# A minibinder against an E. coli arginine-binding protein

The starting design is a 70-residue minibinder that rests its second and third helices and its C-terminal loop against putative ABC transporter arginine-binding protein 2 from Escherichia coli. Every structure and binding effect described here is computed rather than measured.

Target sequence: AETIRFATEASYPPFESIDANNQIVGFDVDLAQALCKEIDATCTFSNQAFDSLIPSLKFRRVEAVMAGMDITPEREKQVLFTTPYYDNSALFVGQQGKYTSVDQLKGKKVGVQNGTTHQKFIMDKHPEITTVPYDSYQNAKLDLQNGRIDGVFGDTAVVTEWLKDNPKLAAVGDKVTDKDYFGTGLGIAVRQGNTELQQKLNTALEKVKKDGTYETIYNKWFQK

Starting design: MFFENIEGLSFEELFLALLMFMANGASDEEVLRYIREMRRRDSRAYFRYMEKYKDFIKRNGLSLDIYLNR

This is the structural model for those sequences.
Amino acid sequence: AETIRFATEASYPPFESIDANNQIVGFDVDLAQALCKEIDATCTFSNQAFDSLIPSLKFRRVEAVMAGMDITPEREKQVLFTTPYYDNSALFVGQQGKYTSVDQLKGKKVGVQNGTTHQKFIMDKHPEITTVPYDSYQNAKLDLQNGRIDGVFGDTAVVTEWLKDNPKLAAVGDKVTDKDYFGTGLGIAVRQGNTELQQKLNTALEKVKKDGTYETIYNKWFQK
Amino acid sequence: MFFENIEGLSFEELFLALLMFMANGASDEEVLRYIREMRRRDSRAYFRYMEKYKDFIKRNGLSLDIYLNR
């Protein structure tokens, strides 16, 4: 059976994170293992900085990248993606009852993960909002809870999990779906030209979506 | 040619050096050293420089988007 080495950045629950046993776990990991079962492949995961993931494909250090990565036009110039495995969007979050629209964040401080398309989006589309860059969303969440910043902007899947356990937080406005910044969904990246692996993964993804495996994994990581 | 100690370069020197080295085929590891230093100093300035030089970046077929943190 072939071996497929996946690289990820395991600081992004519920997609991937490090558990108490120092293992990489999450939605992306479970889904990749299911895809590899369909392909009859042995799959491994390694953890590294997000900004080095695509280079690792180019250097042939890994065969695939699966890291909650948006399929964007600029990335598609450099790598191949599977069809989307998750419908992605972005969302502003603030204190419950304080803001109902993004316009009300004008002049306010909004946390973003440092060096991300989310940061760039606010700078380009909402320049009247002051971005506060964080190395981790966990620190941004803490500052939001403590009132040191007025909001956080991030992937809908990530920030929505916060709302479940934090009744003092709420969405601000609607989901943001700008394709130039947030792409057409999350995809698994493979090296440019590796259409064989791309096709195997696409076929496997179709099968696991049809046979209920995807739904089981989704419910494990994203349920109520 | 990459400088051994990039921590002494100004932000503009770092960004212009980044563009020059990318245009001349620098490795991704070398490119990331410059980008990470600029993000460490001021990621907002980094994005402003990307916009300021967007025509040069496009004309030379360069891509900075693959090095985003997300």
């Amino acid at each position: 059976a072939e071996t497929i080495r996946f690289a990820t950045e395991a600081s992004y629950p519920p997609f991937e994170s490090i558990d108490a046993n120092n293992q990489i776990v999450g939605f992306d990991v479970d889904l990749a293992q299911a895809l590899c079962k369909e392909i009859d492949a042995t799959c491994t995961f390694s953890n590294q900085a997000f900004d080095s993931l695509i280079p690792s494909l180019k250097f042939r250090r890994v065969e695939a990248v699966m890291a909650g990565m948006d399929i964007t036009p600029e990335r598609e110039k450099q790598v191949l993606f599977t069809t989307p495995y998750y419908d992605n969007s972005a969302l502003f979050v603030g204190q419950q009852g304080k803001y109902t629209s993004v316009d009300q964040l004008k002049g306010k401080k909004v946390g973003v993960q440092n060096g991300t398309t989310h940061q760039k989006f606010i700078m380009d589309k909402h320049p009247e909002i002051t971005t506060v860059p964080y190395d981790s969303y966990q620190n941004a969440k803490l500052d939001l809870q403590n009132g040191r910043i007025d909001g956080v902007f991030g992937d809908t899947a990530v920030v929505t999990e916060w709302l479940k356990d934090n009744p003092k937080l709420a969405a601000v406005g609607d989901k943001v779906t700008d394709k130039d910044y947030f792409g057409t969904g999350l995809g698994i990246a493979v090296r440019q030209g590796n259409t064989e692996l791309q096709q195997k993964l696409n076929t496997a993804l179709e099968k696991v979506k049809k046979d209920g495996t995807y739904e089981t994994i989704y419910n494990k990581w994203f349920q109520k | 040619m990459f400088f051994e100690n990039i921590e002494g370069l100004s932000f503009e020197e770092l960004f212009l050096a980044l563009l020059m080295f990318m245009a001349n085929g620098a490795s991704d590891e070398e490119v990331l050293r410059y980008i990470r230093e600029m993000r460490r100093r001021d990621s907002r300035a980094y994005f402003r420089y990307m916009e300021k030089y967007k025509d040069f970046i496009k004309r030379n077929g360069l891509s900075l988007d693959i090095y985003l943190n997300r």

On binder helix 2, L32 lies against target D51 and S52, while R36 and R39 form salt bridges to that same aspartate. On helix 3, F47 covers target G115, Q119, K120 and M123. The loop ends in R70, which pairs with target E9 and nestles against target Y12, F50 and T116. Each mutant is built on the best binder so far, the current lead, and compared with it.

## Charged contacts across the interface

The first mutant combines E51D and D65E, and predicted binding is about the same. Shortening binder residue 51 withdraws it from the like-charged target D124, but residue 65 still holds an acid beside target E74. Neither mutation is kept.

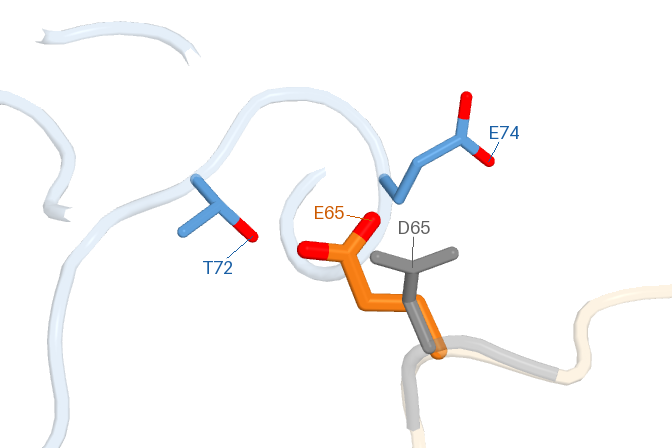
D65E beside target T72 and E74, with the old side chain gray, the new one orange and target residues blue. Throughout, dashed lines are the polar contacts of just the one model drawn; the discussion ignores those that don't recur across predictions.

R39H comes out behind in the prediction. Histidine lies against target G115 and its backbone hydrogen-bonds to target N114, but the salt bridge to target D51 is gone. A shorter, mostly neutral ring is probably a poor substitute for that charge pair.

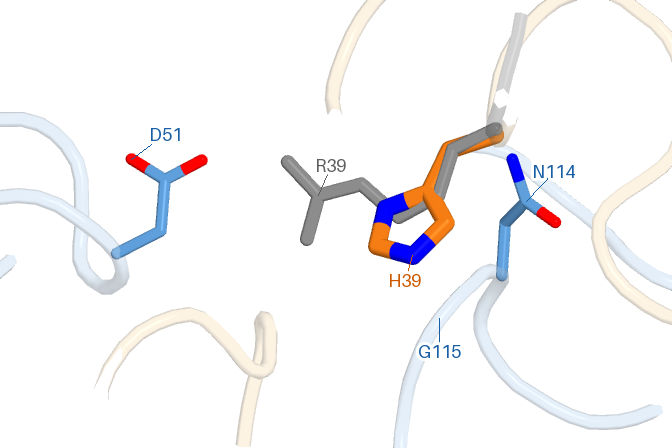
R39H with target D51, N114 and G115.

With D28I and R70Y together, predicted binding is far weaker, and the binder can no longer be placed reliably. In the current lead, D28 touches target P55 and F59, and R70 supplements its salt bridge with hydrogen bonds to target A67 and R75. Losing that well-fitted arginine is a plausible cause, but the pair does not separate the mutations.

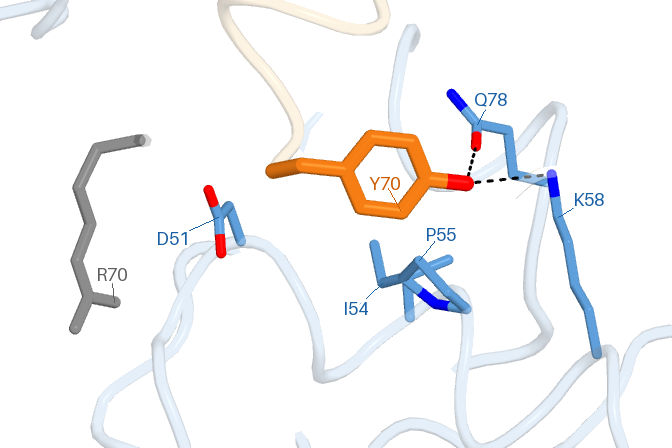
R70Y, with the old binder laid onto the new pose, near target D51, I54, P55, K58 and Q78.

## Nonpolar side chains on the helices

L32N underperforms by a wide margin in silico. No dependable pose remains to show what replaces leucine's contact with target D51 and S52. Although those neighbors are polar, the site may need leucine's nonpolar bulk, and asparagine is also a poorer helix former.

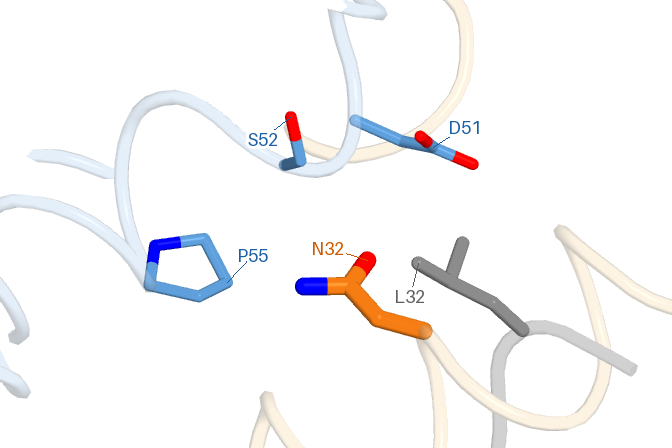
L32N with target D51, S52 and P55.

Y46A is far inferior by the score. The tyrosine has no persistent contact with the target and the mutant's placement is uncertain, so the contacts do not explain this. Perhaps the ring supports the binder's own fold.

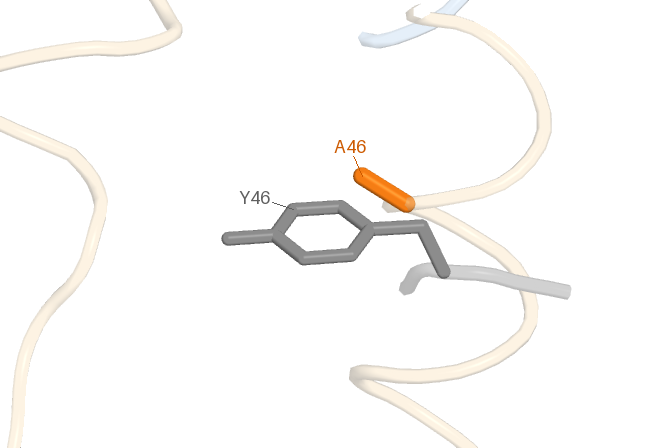
Y46A, with no target residue close enough to be drawn.

## Facing the target's T117 to P133 stretch

R44N comes out ahead in the prediction and becomes the current lead. Like arginine, asparagine rests on target M123 and hydrogen-bonds to the backbone of target T131, but it also bonds to the side chains of target Q119 and T131. A compact, neutral amide seems to suit this uncharged patch better than a long cation.

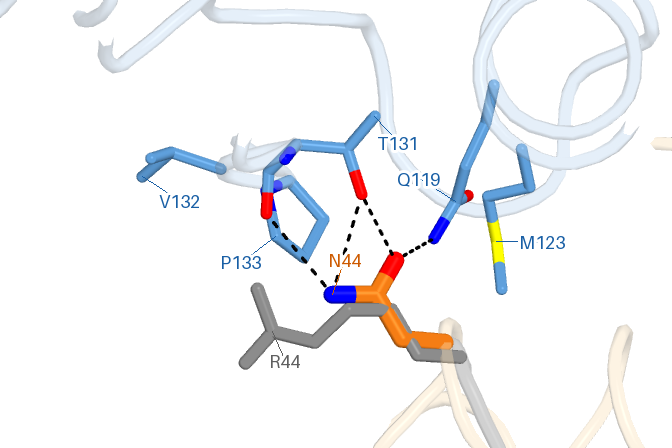
R44N with target Q119, M123, T131, V132 and P133.

Predicted binding is stronger with L68F, which is carried forward too. Leucine only grazes target F50, D51, R75, G115 and T117, whereas phenylalanine settles against target T117 and K120. The larger ring probably fills spare room along the nonpolar parts of those side chains. Binder N44 meanwhile gains contact with target P133 and loses its bond to the target T131 side chain.

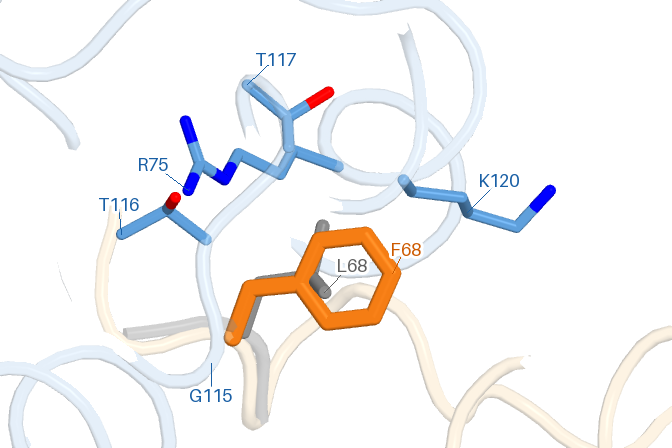
L68F with target R75, G115, T116, T117 and K120.

N44T falls far behind in the prediction, leaving no trustworthy pose. Threonine branches close to the backbone and lacks the amide, so it may be unable to fit among target Q119, M123, T131 and P133 as asparagine does. Being small and polar is apparently not enough.

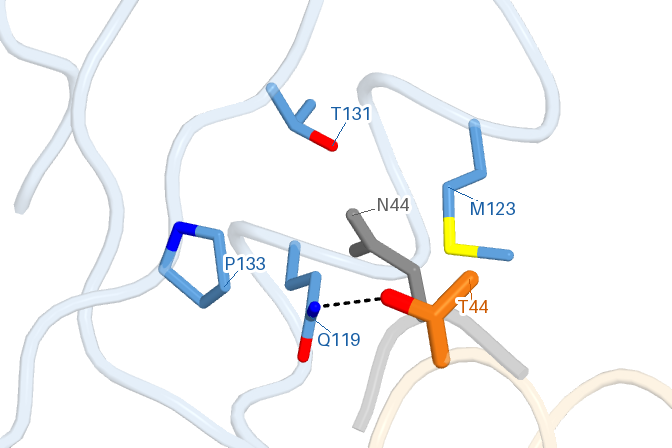
N44T with target Q119, M123, T131 and P133.

## Polar contacts near target E74 and D124

The mutant carrying E51N and S63N is slightly superior by the score and becomes the current lead. E51N removes a negative charge near target D124 and leaves no lasting contact there. S63N trades a hydrogen bond to target Q78 for one to the backbone of target E74, against which it also rests. Either the relieved repulsion or the new loop contact could account for the small gain.

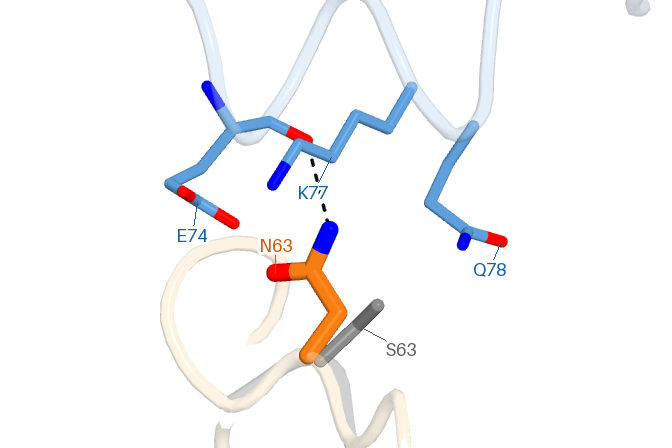
S63N with target E74, K77 and Q78.

N63D leaves predicted binding essentially unchanged and is not kept. Aspartate still touches target E74, but loses the backbone hydrogen bond and brings like charges together. Gains elsewhere, such as binder I66 meeting target R75, may compensate, or that bond may simply matter little.

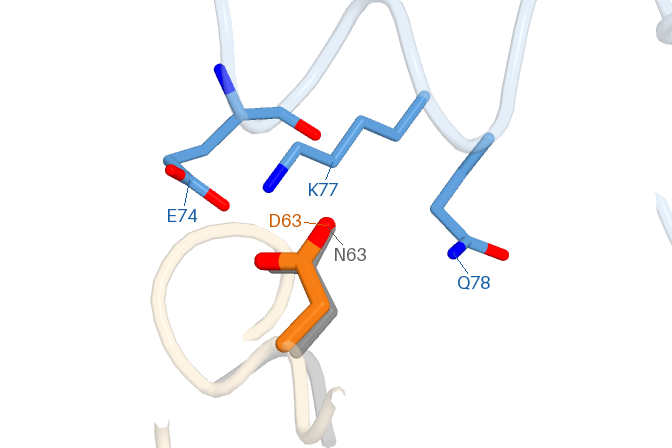
N63D with target E74, K77 and Q78.

N44Q comes out about level in silico, so asparagine stays. Glutamine retains only the contact with target M123, while binder N51 picks up hydrogen bonds to target K120 and D124. Asparagine's particular bonds therefore look dispensable, and what the best residues here share is a neutral amide with no branch near the backbone.

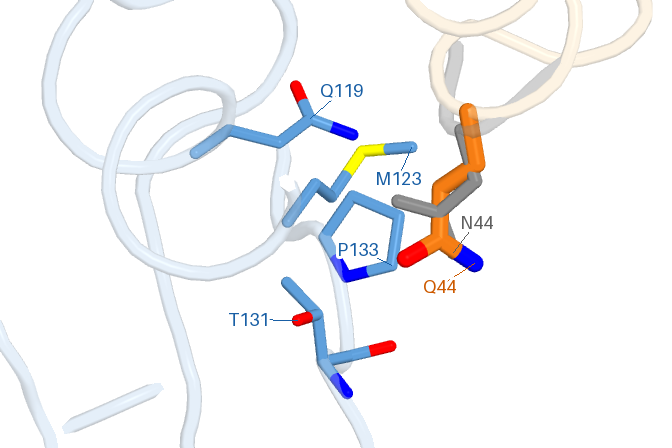
N44Q with target Q119, M123, T131 and P133.

On its own, D65E roughly ties the current lead by the score and is set aside. The longer side chain stays against target E74, eases the close approach of their charges and hydrogen-bonds to target T72. The contacts look better, and they do not explain why no gain follows.

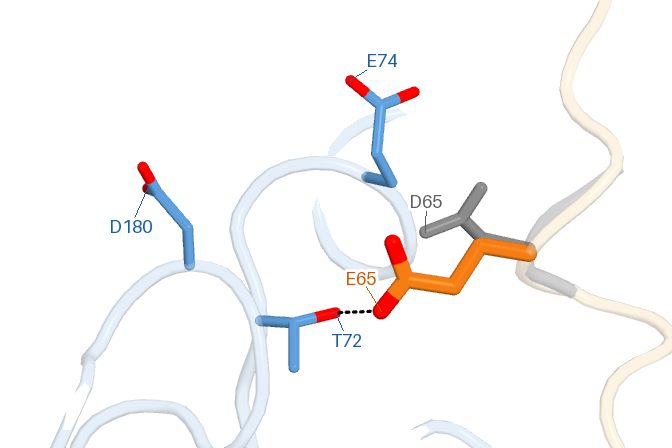
D65E with target T72, E74 and D180.

## Around target D51 and K120

Predicted binding is weaker for R36H. Histidine still touches and hydrogen-bonds to target D51, but the salt bridge is lost, as are the contacts of binder L32 with target S52 and binder Y67 with target P55. This aspartate seems to prefer a fully charged partner.

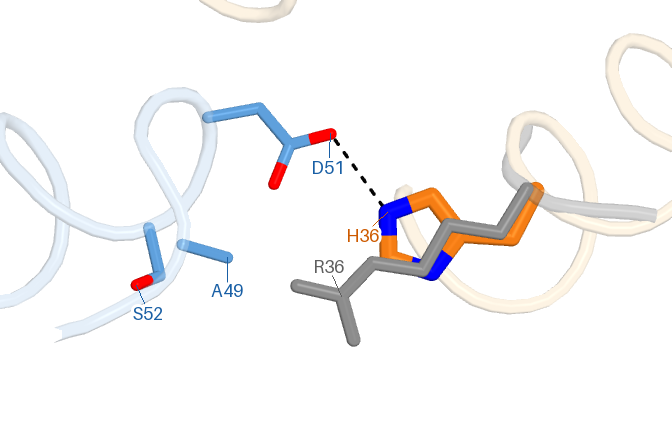
R36H with target A49, D51 and S52.

R39Y paired with I66L underperforms in silico. Tyrosine behaves much as histidine did at binder position 39, giving up the bridge to target D51 and lying by target N114 and G115. Leucine preserves isoleucine's contacts with target I54 and Q78. That points toward the lost charge, although I66L is never tested alone.

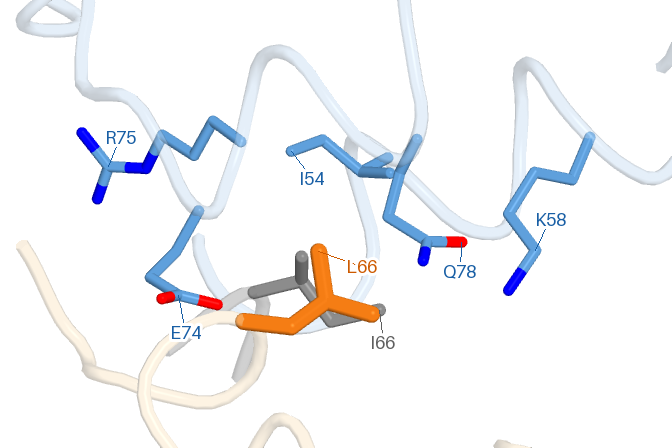
I66L with target I54, K58, E74, R75 and Q78.

M50W comes out far behind in the prediction. Methionine lies against target K120, whereas the tryptophan mutant has no reliable placement. A broad, rigid indole may not fit where the flexible chain did, either at the interface or within the binder.

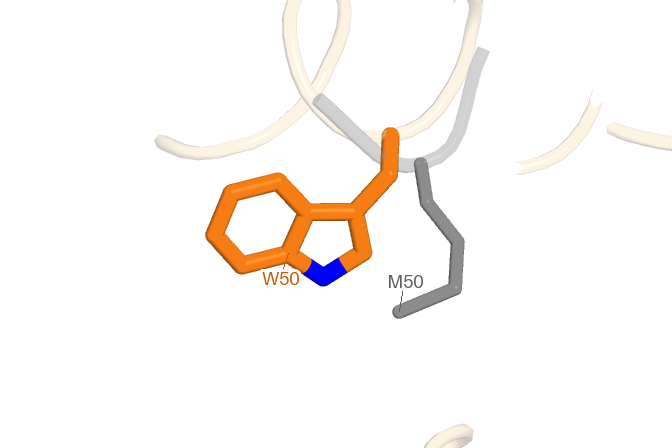
M50W, with the old binder laid onto the new pose and no target residue close enough to be drawn.

## The whole interface

The best design carries R44N, E51N, S63N and L68F. Its predicted binding is far stronger than the starting design's, and its interface is modelled with confidence.

Final design: MFFENIEGLSFEELFLALLMFMANGASDEEVLRYIREMRRRDSNAYFRYMNKYKDFIKRNGLNLDIYFNR

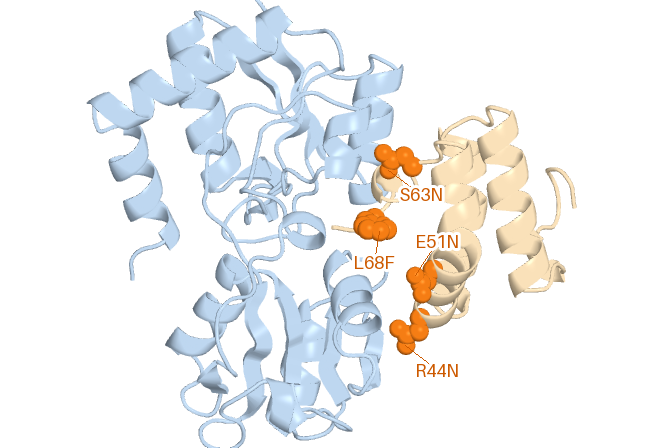
The final complex, with the target pale blue, the binder pale orange and side chains that differ from the start as orange spheres.

The predictions favor a binder that meets target D51 with arginines at 36 and 39, supported by leucine at 32. They favor a neutral amide at 44 beside target M123, and phenylalanine over leucine at 68 against target T117 and K120. Binder R70, paired with target E9, looks like an anchor, though it is only ever changed together with D28. Binder S43, F47 and N69 also line the interface but remain untested.

Binder positions 51, 63 and 65 tolerate the polar substitutions tried, with a slight preference for asparagines at 51 and 63 together. The changes to avoid, by these predictions, are replacing the arginine at 36 or 39 with a neutral ring, placing asparagine at 32, threonine at 44 or tryptophan at 50, and trimming Y46 to alanine, even though that tyrosine makes no lasting contact with the target.